Scientist: An isoleucine sits on a loop of our target, the molybdenum cofactor cytidylyltransferase from Maribacter, offering a greasy spot among polar neighbours. We start from a 74-residue minibinder.

The target is: MGRKQNIAILILAAGESSRMKEKVKQLLSWENTSLLGNALKQAQTSIAAGTYVVLGASADLIKKEIRIDPSIVIQNRDWRKGMGSSIAVGVKHISSCPEQYDAVLVMLADQPLIDTGFINVLLDSWMDNHTSIVVTSYPNGVGVPAVFGKSLFCELMQLDQNQGAKTIIDKYKKDILSIYPEGKEADIDTCNDYQNLLNRVKVKNQHKIYK

The starting binder is: SELAEAFSKLSEKKQRRVLRYLDAALRFAEHAIEIARRLGGEWNPTPEEAEAFIRYNERAMKYIRLIIKILESQ

The two are predicted to dock like this:
């Protein structure tokens, strides 16, 4: 068997959600926890070697409401510069870790249907193939959650305010593997999105329970 | 043994997956053991420690069950 490959998960949760009207989106209730609590649970249950969270807007409130191990929290003081700055700060931290990670899986906290099973499919796919990037397939392209090999860490650390993970994905699109998420990629941007996803989960769980 | 035969019949990719899942199960079991070791001979955990102990054991068992399913798919 080859050398064990260590993959870190980086959860991006630094943004402000003005479209949620004074609510902190990361703290919205989801099942028995919050959106961020759920993302942490799914990531920490996976085969990944470590999990890290980038906080920015509302970081103090989030840390107070969710009992997050301080050792995995990465503060982005420049969160207003957008998602690229959060990825850059997170990957800079991960690249300096003594664990010497071979790859990073970047994911959001606002896609609550992304579960441990799908995370493991992405991780296994990266470890089993000789591709630089494994991505989630969308109707109009590809995106996060996505796994980036260590060879891309320098470019990820250099992302600026006008860039996100898609910039790196597009650059290397001939060396990617796409995985279909089967609807798990649905995100929450508005209160209506949140209610729609809660209703989908309630209907699905009732069907499972009564069958 | 039956388990050794089932493992040897898996594709190389599935063998690697079984080993990854075994490693995950061992990491979660070690986390549970670390809680018990810190408490010593007296089991007096905080509610948070008790919940974490259960959670790590449940995760370890999850991966053991996944390994068994892969082996039984032969």
């Amino acid at each position: 068997m080859g050398r064990k490959q260590n993959i870190a998960i980086l959860i991006l949760a630094a943004g402000e959600s003005s479209r949620m009207k004074e609510k902190v989106k990361q703290l919205l209730s989801w099942e028995n926890t919050s959106l961020l609590g759920n993302a942490l649970k799914q990531a920490q249950t996976s085969i990944a070697a470590g999990t890290y969270v980038v906080l920015g807007a509302s970081a103090d409130l989030i840390k107070k409401e969710i009992r997050i191990d301080p050792s995995i929290v990465i503060q982005n003081r420049d969160w207003r510069k957008g998602m690229g700055s959060s990825i850059a700060v997170g990957v800079k931290h991960i690249s300096s870790c003594p664990e010497q990670y071979d790859a990073v899986l970047v994911m959001l906290a606002d896609q609550p249907l992304i579960d441990t099973g799908f995370i493991n499919v992405l991780l296994d796919s990266w470890m089993d193939n000789h591709t630089s990037i494994v991505v989630t397939s969308y109707p109009n392209g590809v995106g996060v959650p996505a796994v980036f090999g260590k060879s891309l860490f320098c470019e990820l650390m250099q992302l600026d305010q006008n860039q996100g993970a898609k910039t790196i994905i597009d650059k290397y699109k001939k060396d990617i593997l796409s995985i279909y998420p089967e609807g798990k990629e649905a995100d929450i941007d508005t209160c209506n999105d949140y209610q729609n996803l809660l209703n989908r989960v309630k209907v699905k769980n009732q069907h499972k329970i009564y069958k | 043994s039956e388990l050794a035969e089932a493992f040897s019949k898996l594709s190389e990719k599935k063998q690697r997956r079984v080993l990854r899942y075994l490693d995950a199960a061992l990491r979660f079991a070690e986390h549970a053991i670390e809680i018990a070791r810190r408490l010593g001979g007296e089991w007096n955990p905080t509610p948070e420690e008790a919940e974490a102990f259960i959670r790590y054991n449940e995760r370890a068992m999850k991966y053991i069950r996944l390994i068994i399913k892969i082996l039984e798919s032969q």

How do they meet?

Colleague: All structures and binding outcomes here are computed predictions, with no experimental measurements behind them. The isoleucine is target Ile47, covered by Tyr21 and Ala24 from the binder's second helix and Tyr63 from its third. Binder arginines pair with target Asp124 and Asp128, while binder Phe28 and Arg59 rest against target Thr45. Each trial alters the best binder so far, the template, and is compared with it.

Scientist: Do glutamate in place of Leu19, lysine in place of His31 and tyrosine in place of Arg59 cost us any binding?

Colleague: No, predicted binding improves, and this becomes the template. On the third helix, Tyr59 still lies against target Thr45, but gives up arginine's hydrogen bond there and its contact with target Gln44. Binder Arg16 and Lys62 also lose contacts, and positions 19 and 31 have no lasting ones before or after. The contacts don't explain the gain, and no single substitution can claim it.

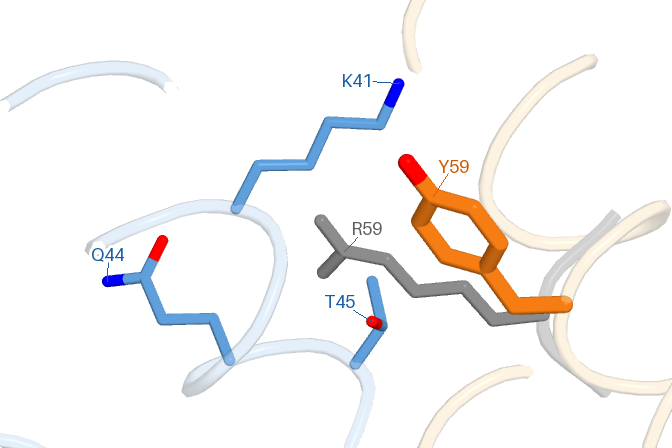
Tyrosine in place of Arg59, with the old side chain gray, the new one orange, and target Lys41, Gln44 and Thr45 blue. In every panel, a dashed line is a polar contact in that particular model; the discussion ignores those that don't recur across predictions.

Scientist: Is binding worse or better with serine in place of Arg27, arginine in place of Phe28 and leucine in place of Tyr59?

Colleague: Worse, by prediction, so the template stays. Ser27 loses arginine's hydrogen bond to the backbone of target Ile47. Arg28 trades packing against target Thr45 for backbone hydrogen bonds to target Gln44 and Ser46, while Leu59 still touches that threonine. The new bonds apparently don't repay the combined losses.

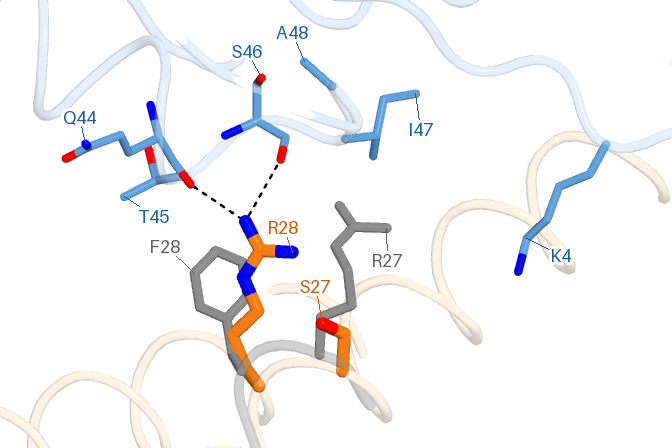
Arginine in place of Phe28 and serine in place of Arg27, with target Lys4 and Gln44 through Ala48.

Scientist: With tyrosine in place of Arg16, how well does it bind?

Colleague: Probably less well than before. Arg16, on the second helix, has no steady partner, whereas tyrosine reaches target Gly2. Meanwhile binder Arg27 leaves target Lys4 and switches its backbone hydrogen bond from target Ile47 to Ser46. That rearrangement may outweigh the added contact.

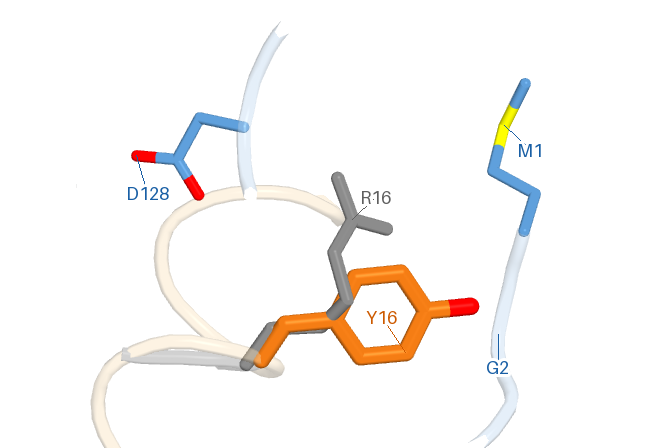
Tyrosine in place of Arg16, with target Met1, Gly2 and Asp128.

Scientist: Would arginine in place of Tyr21, lysine in place of Phe28 and valine in place of Tyr63 strengthen the grip?

Colleague: No, the modelled grip weakens greatly, and the binder shifts. Arg21 forms a salt bridge with target Asp124, and Lys28 adds a backbone hydrogen bond to target Ser46, but Val63 loses touch with the target. Both rings are gone from target Ile47, and binder Arg20 and Ala24, which settle against it, seem poor replacements.

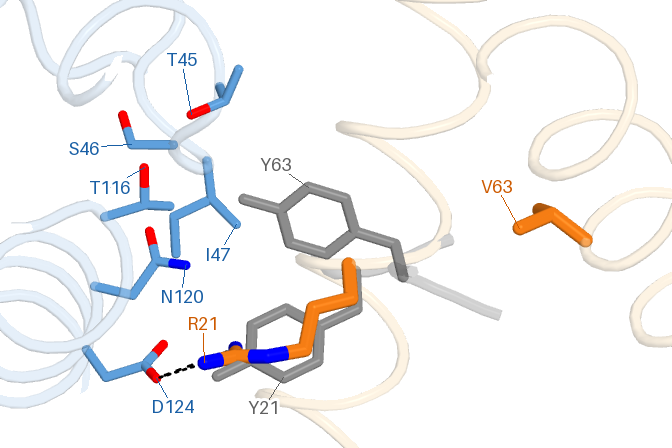
Arginine in place of Tyr21 and valine in place of Tyr63, with target Thr45, Ile47, Asn120 and Asp124.

Scientist: Is binding lost with just valine in place of Tyr63?

Colleague: Yes, predicted binding declines sharply. Tyrosine lays its ring against target Ile47 and hydrogen-bonds to target Asn120 and the Thr45 backbone. Valine, short and without a hydroxyl, does none of this, which likely explains the drop. Binder Asp23 also loses its salt bridge to target Lys4.

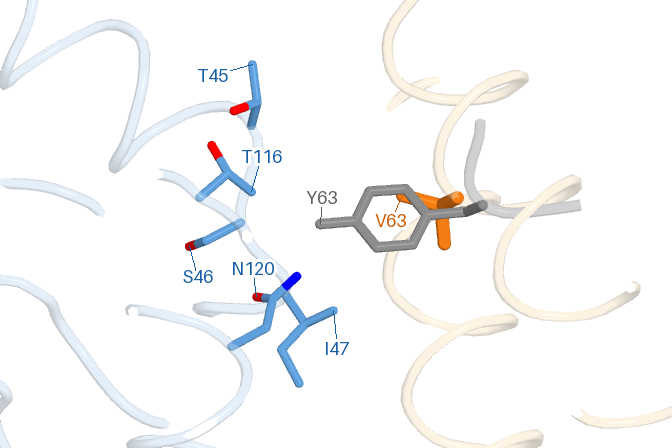
Valine in place of Tyr63, with target Thr45, Ile47 and Asn120.

Scientist: Are asparagine in place of Arg20, lysine in place of Arg27 and histidine in place of Phe28 together enhancing, neutral or detrimental?

Colleague: Strongly detrimental to computed affinity. No reliable bound arrangement emerges, so the new contacts are unknown. Arg20 bridges target Asp124 and Asp128 and leans on target Met127. A short, neutral asparagine is unlikely to manage that, though the other substitutions may contribute.

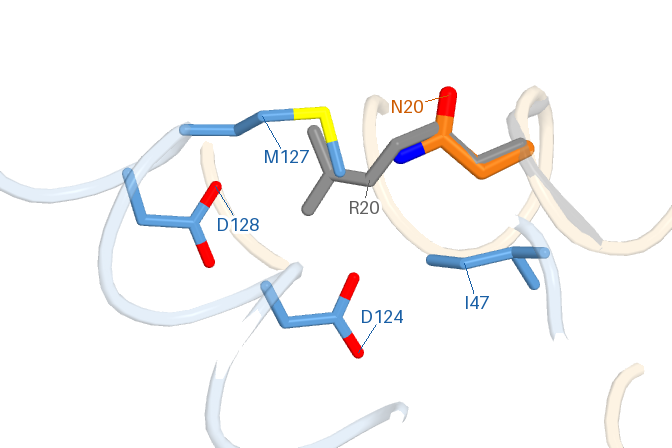
Asparagine in place of Arg20, overlaid on the template's pose, with target Asp124, Met127 and Asp128.

Scientist: Does glutamine in place of Tyr21 cost us anything?

Colleague: Yes, a great deal of predicted binding, and the binder can't be placed with confidence. Tyr21 packs against target Ile47 and Asp124 and hydrogen-bonds to the aspartate. Glutamine can form hydrogen bonds too, so the ring's breadth and reach are probably what it lacks.

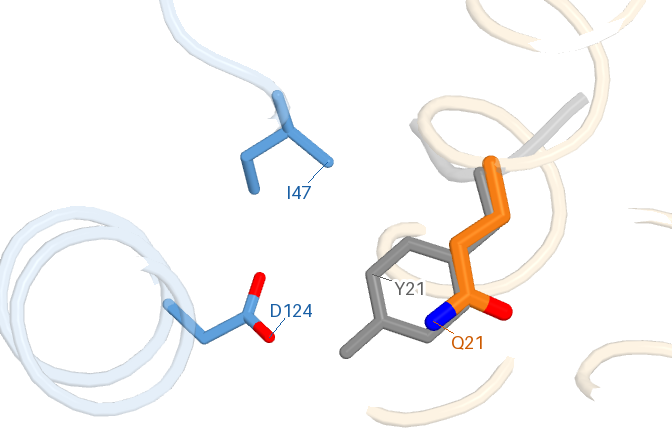
Glutamine in place of Tyr21, overlaid on the template's pose, with target Ile47 and Asp124.

Scientist: Is binding worse or better with tyrosine in place of Arg16, leucine in place of Arg27 and arginine in place of Tyr63?

Colleague: Far worse in the prediction, with no dependable pose. Leucine's side chain can't make Arg27's hydrogen bond, and arginine puts a flexible, charged group where a ring covers target Ile47. Changes at 16 and 63 each hurt alone, so several causes are plausible.

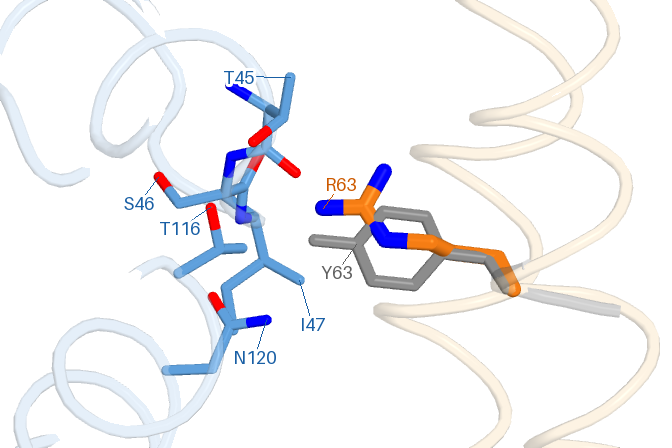
Arginine in place of Tyr63, overlaid on the template's pose, with target Thr45, Ile47 and Asn120.

Scientist: How well does it bind with phenylalanine in place of Lys13, leucine in place of Arg27 and phenylalanine in place of Tyr59?

Colleague: Probably much less well. Phe13 keeps the contact with target Asp128, and Phe59 the one with target Thr45. Leu27 escapes the like charge of target Lys4 but loses the backbone hydrogen bond to target Ile47. That bond may matter more than the repulsion, although this trial doesn't isolate it.

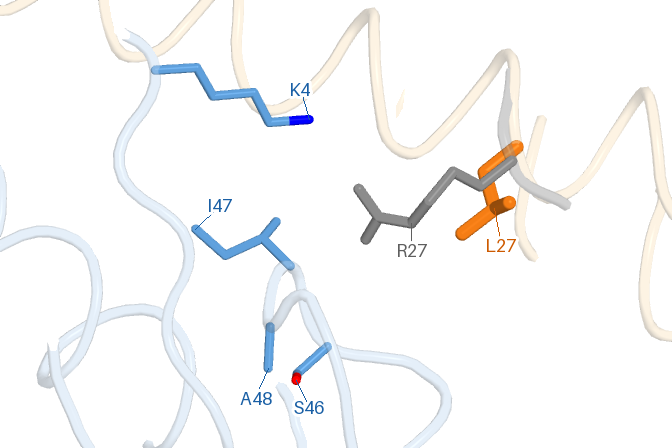
Leucine in place of Arg27, with target Lys4, Ser46, Ile47 and Ala48.

Scientist: Would aspartate in place of Ala24 strengthen the grip?

Colleague: No, the expected grip is far weaker, and the binder's position becomes uncertain. Ala24 just grazes target Ile47. Aspartate would bring extra bulk and a charge beside that hydrocarbon side chain, where shedding water is presumably costly.

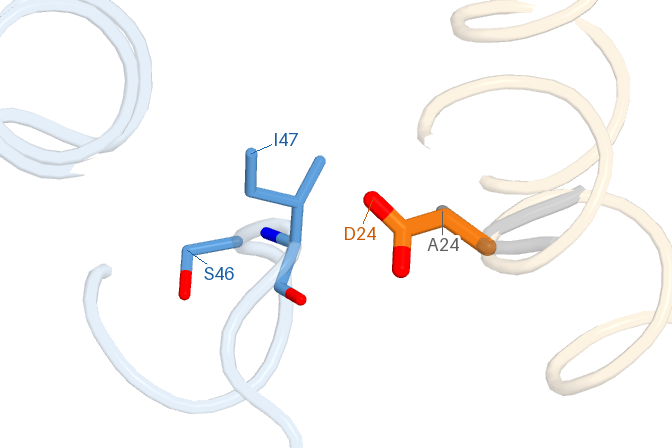
Aspartate in place of Ala24, overlaid on the template's pose, with target Ser46 and Ile47.

Scientist: Is binding lost with asparagine in place of Glu12, glycine in place of Arg20 and lysine in place of Asp23?

Colleague: Yes, computed binding falls steeply, leaving no trustworthy pose. Glu12 only brushes target Met1, so the others are likelier causes. Glycine removes Arg20's salt bridges and may loosen the helix, while Lys23 turns an attraction to target Lys4 into a possible repulsion.

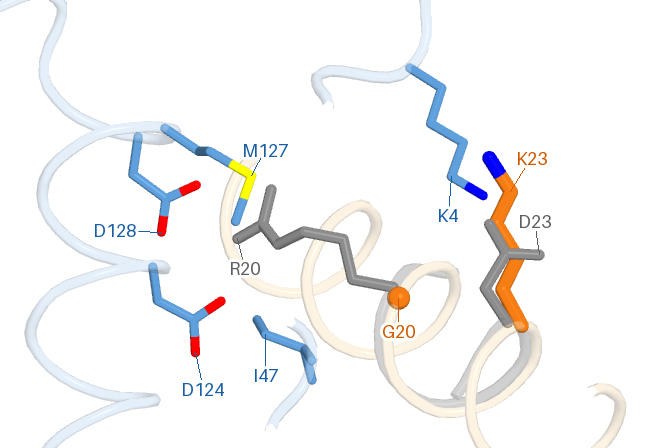
Glycine in place of Arg20 and lysine in place of Asp23, overlaid on the template's pose, with target Lys4, Asp124 and Asp128.

Scientist: How would you classify asparagine in place of Phe28: enhancing, neutral or detrimental?

Colleague: Enhancing for predicted affinity, and it joins the template. Phe28 presses against target Thr45, whereas asparagine only skims target Gln44 and Thr45. The gains appear elsewhere: binder Ala24 closes onto target Ile47, binder Lys31 hydrogen-bonds to the backbone of target Gln44, and binder Glu51 pairs with target Lys41. A smaller side chain may let the helices sit closer to the target.

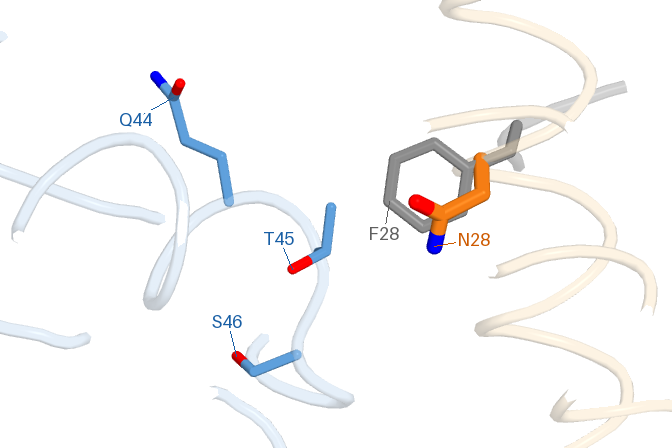
Asparagine in place of Phe28, with target Gln44, Thr45 and Ser46.

Scientist: Do histidine in place of Arg17, phenylalanine in place of Glu19 and valine in place of Ala24 cost us anything?

Colleague: Yes, the predicted loss is large, with no convincing pose. Histidine, mostly neutral, would probably forfeit Arg17's salt bridge to target Asp128. Glu19 now touches target Met1, and Ala24 fits against target Ile47, so bulkier residues could crowd either spot. These effects can't be separated.

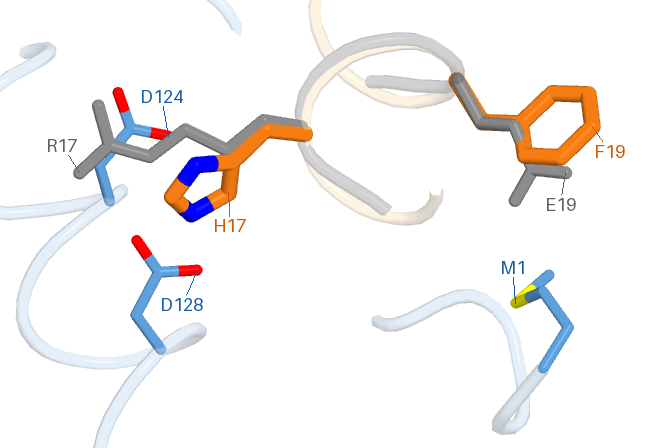
Histidine in place of Arg17 and phenylalanine in place of Glu19, overlaid on the template's pose, with target Met1, Asp124 and Asp128.

Scientist: Is binding worse or better with isoleucine in place of Lys13?

Colleague: Neither; modelled binding is about the same, and the template keeps lysine. Lys13 rests against target Asp128 without a salt bridge, so isoleucine's fainter touch may sacrifice little.

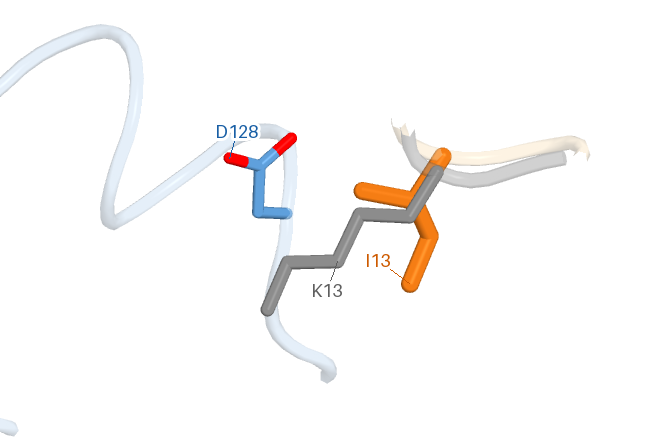
Isoleucine in place of Lys13, with target Asp128.

Scientist: With glutamate in place of Leu66, how well does it bind?

Colleague: Probably about as well as before, so leucine stays. Neither side chain at this third-helix position makes lasting contact with the target, which may be why the charge is tolerated.

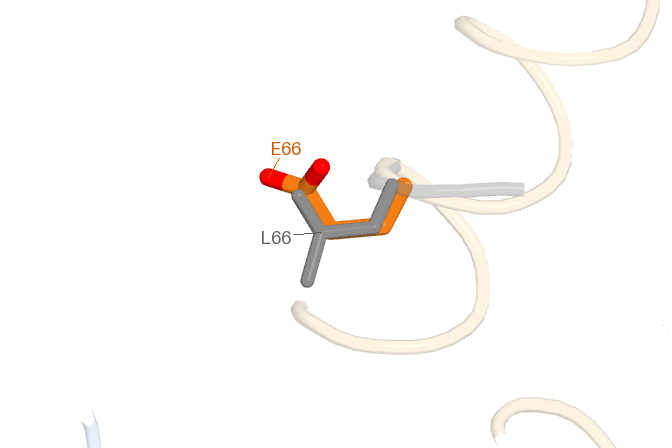
Glutamate in place of Leu66, with no target residue near enough to draw.

Scientist: Which design comes out best overall?

Colleague: The one carrying Glu19, Asn28, Lys31 and Tyr59. It has a confidently modelled interface and is predicted to bind far better than the start.

Its sequence is: SELAEAFSKLSEKKQRRVERYLDAALRNAEKAIEIARRLGGEWNPTPEEAEAFIRYNEYAMKYIRLIIKILESQ

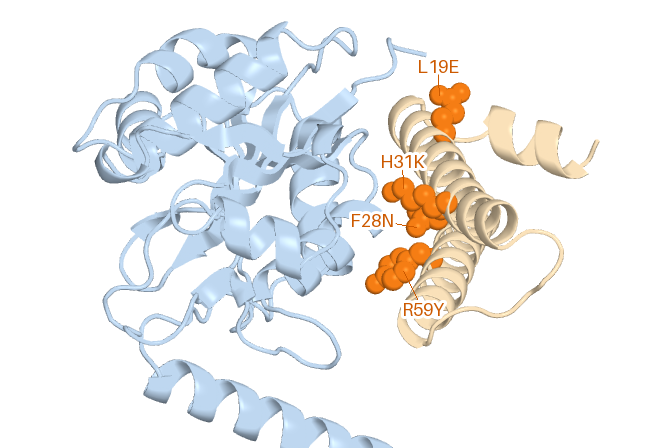
The final complex, with the target pale blue, the binder pale orange and side chains that differ from the start as orange spheres.

Scientist: So what does this target want from a binder?

Colleague: The predictions favor tyrosines at binder positions 21 and 63, covering target Ile47 while hydrogen-bonding nearby, with a small, uncharged alanine at 24. They also prefer asparagine to phenylalanine at 28. Single substitutions support all four choices.

The charges rest on combined substitutions, so they are less certain. The favored pattern has binder Arg17 and Arg20 facing the target's aspartates, Asp23 pairing with target Lys4, and Arg27 bonding to the target loop's backbone. Binder Lys31, Glu51 and Tyr59 extend the interface along the target helix from Lys41 to Thr45, while positions 13 and 66 show some tolerance. Avoid removing either central ring, putting aspartate beside target Ile47, or stripping the salt bridges, and don't assume that an added contact improves predicted binding.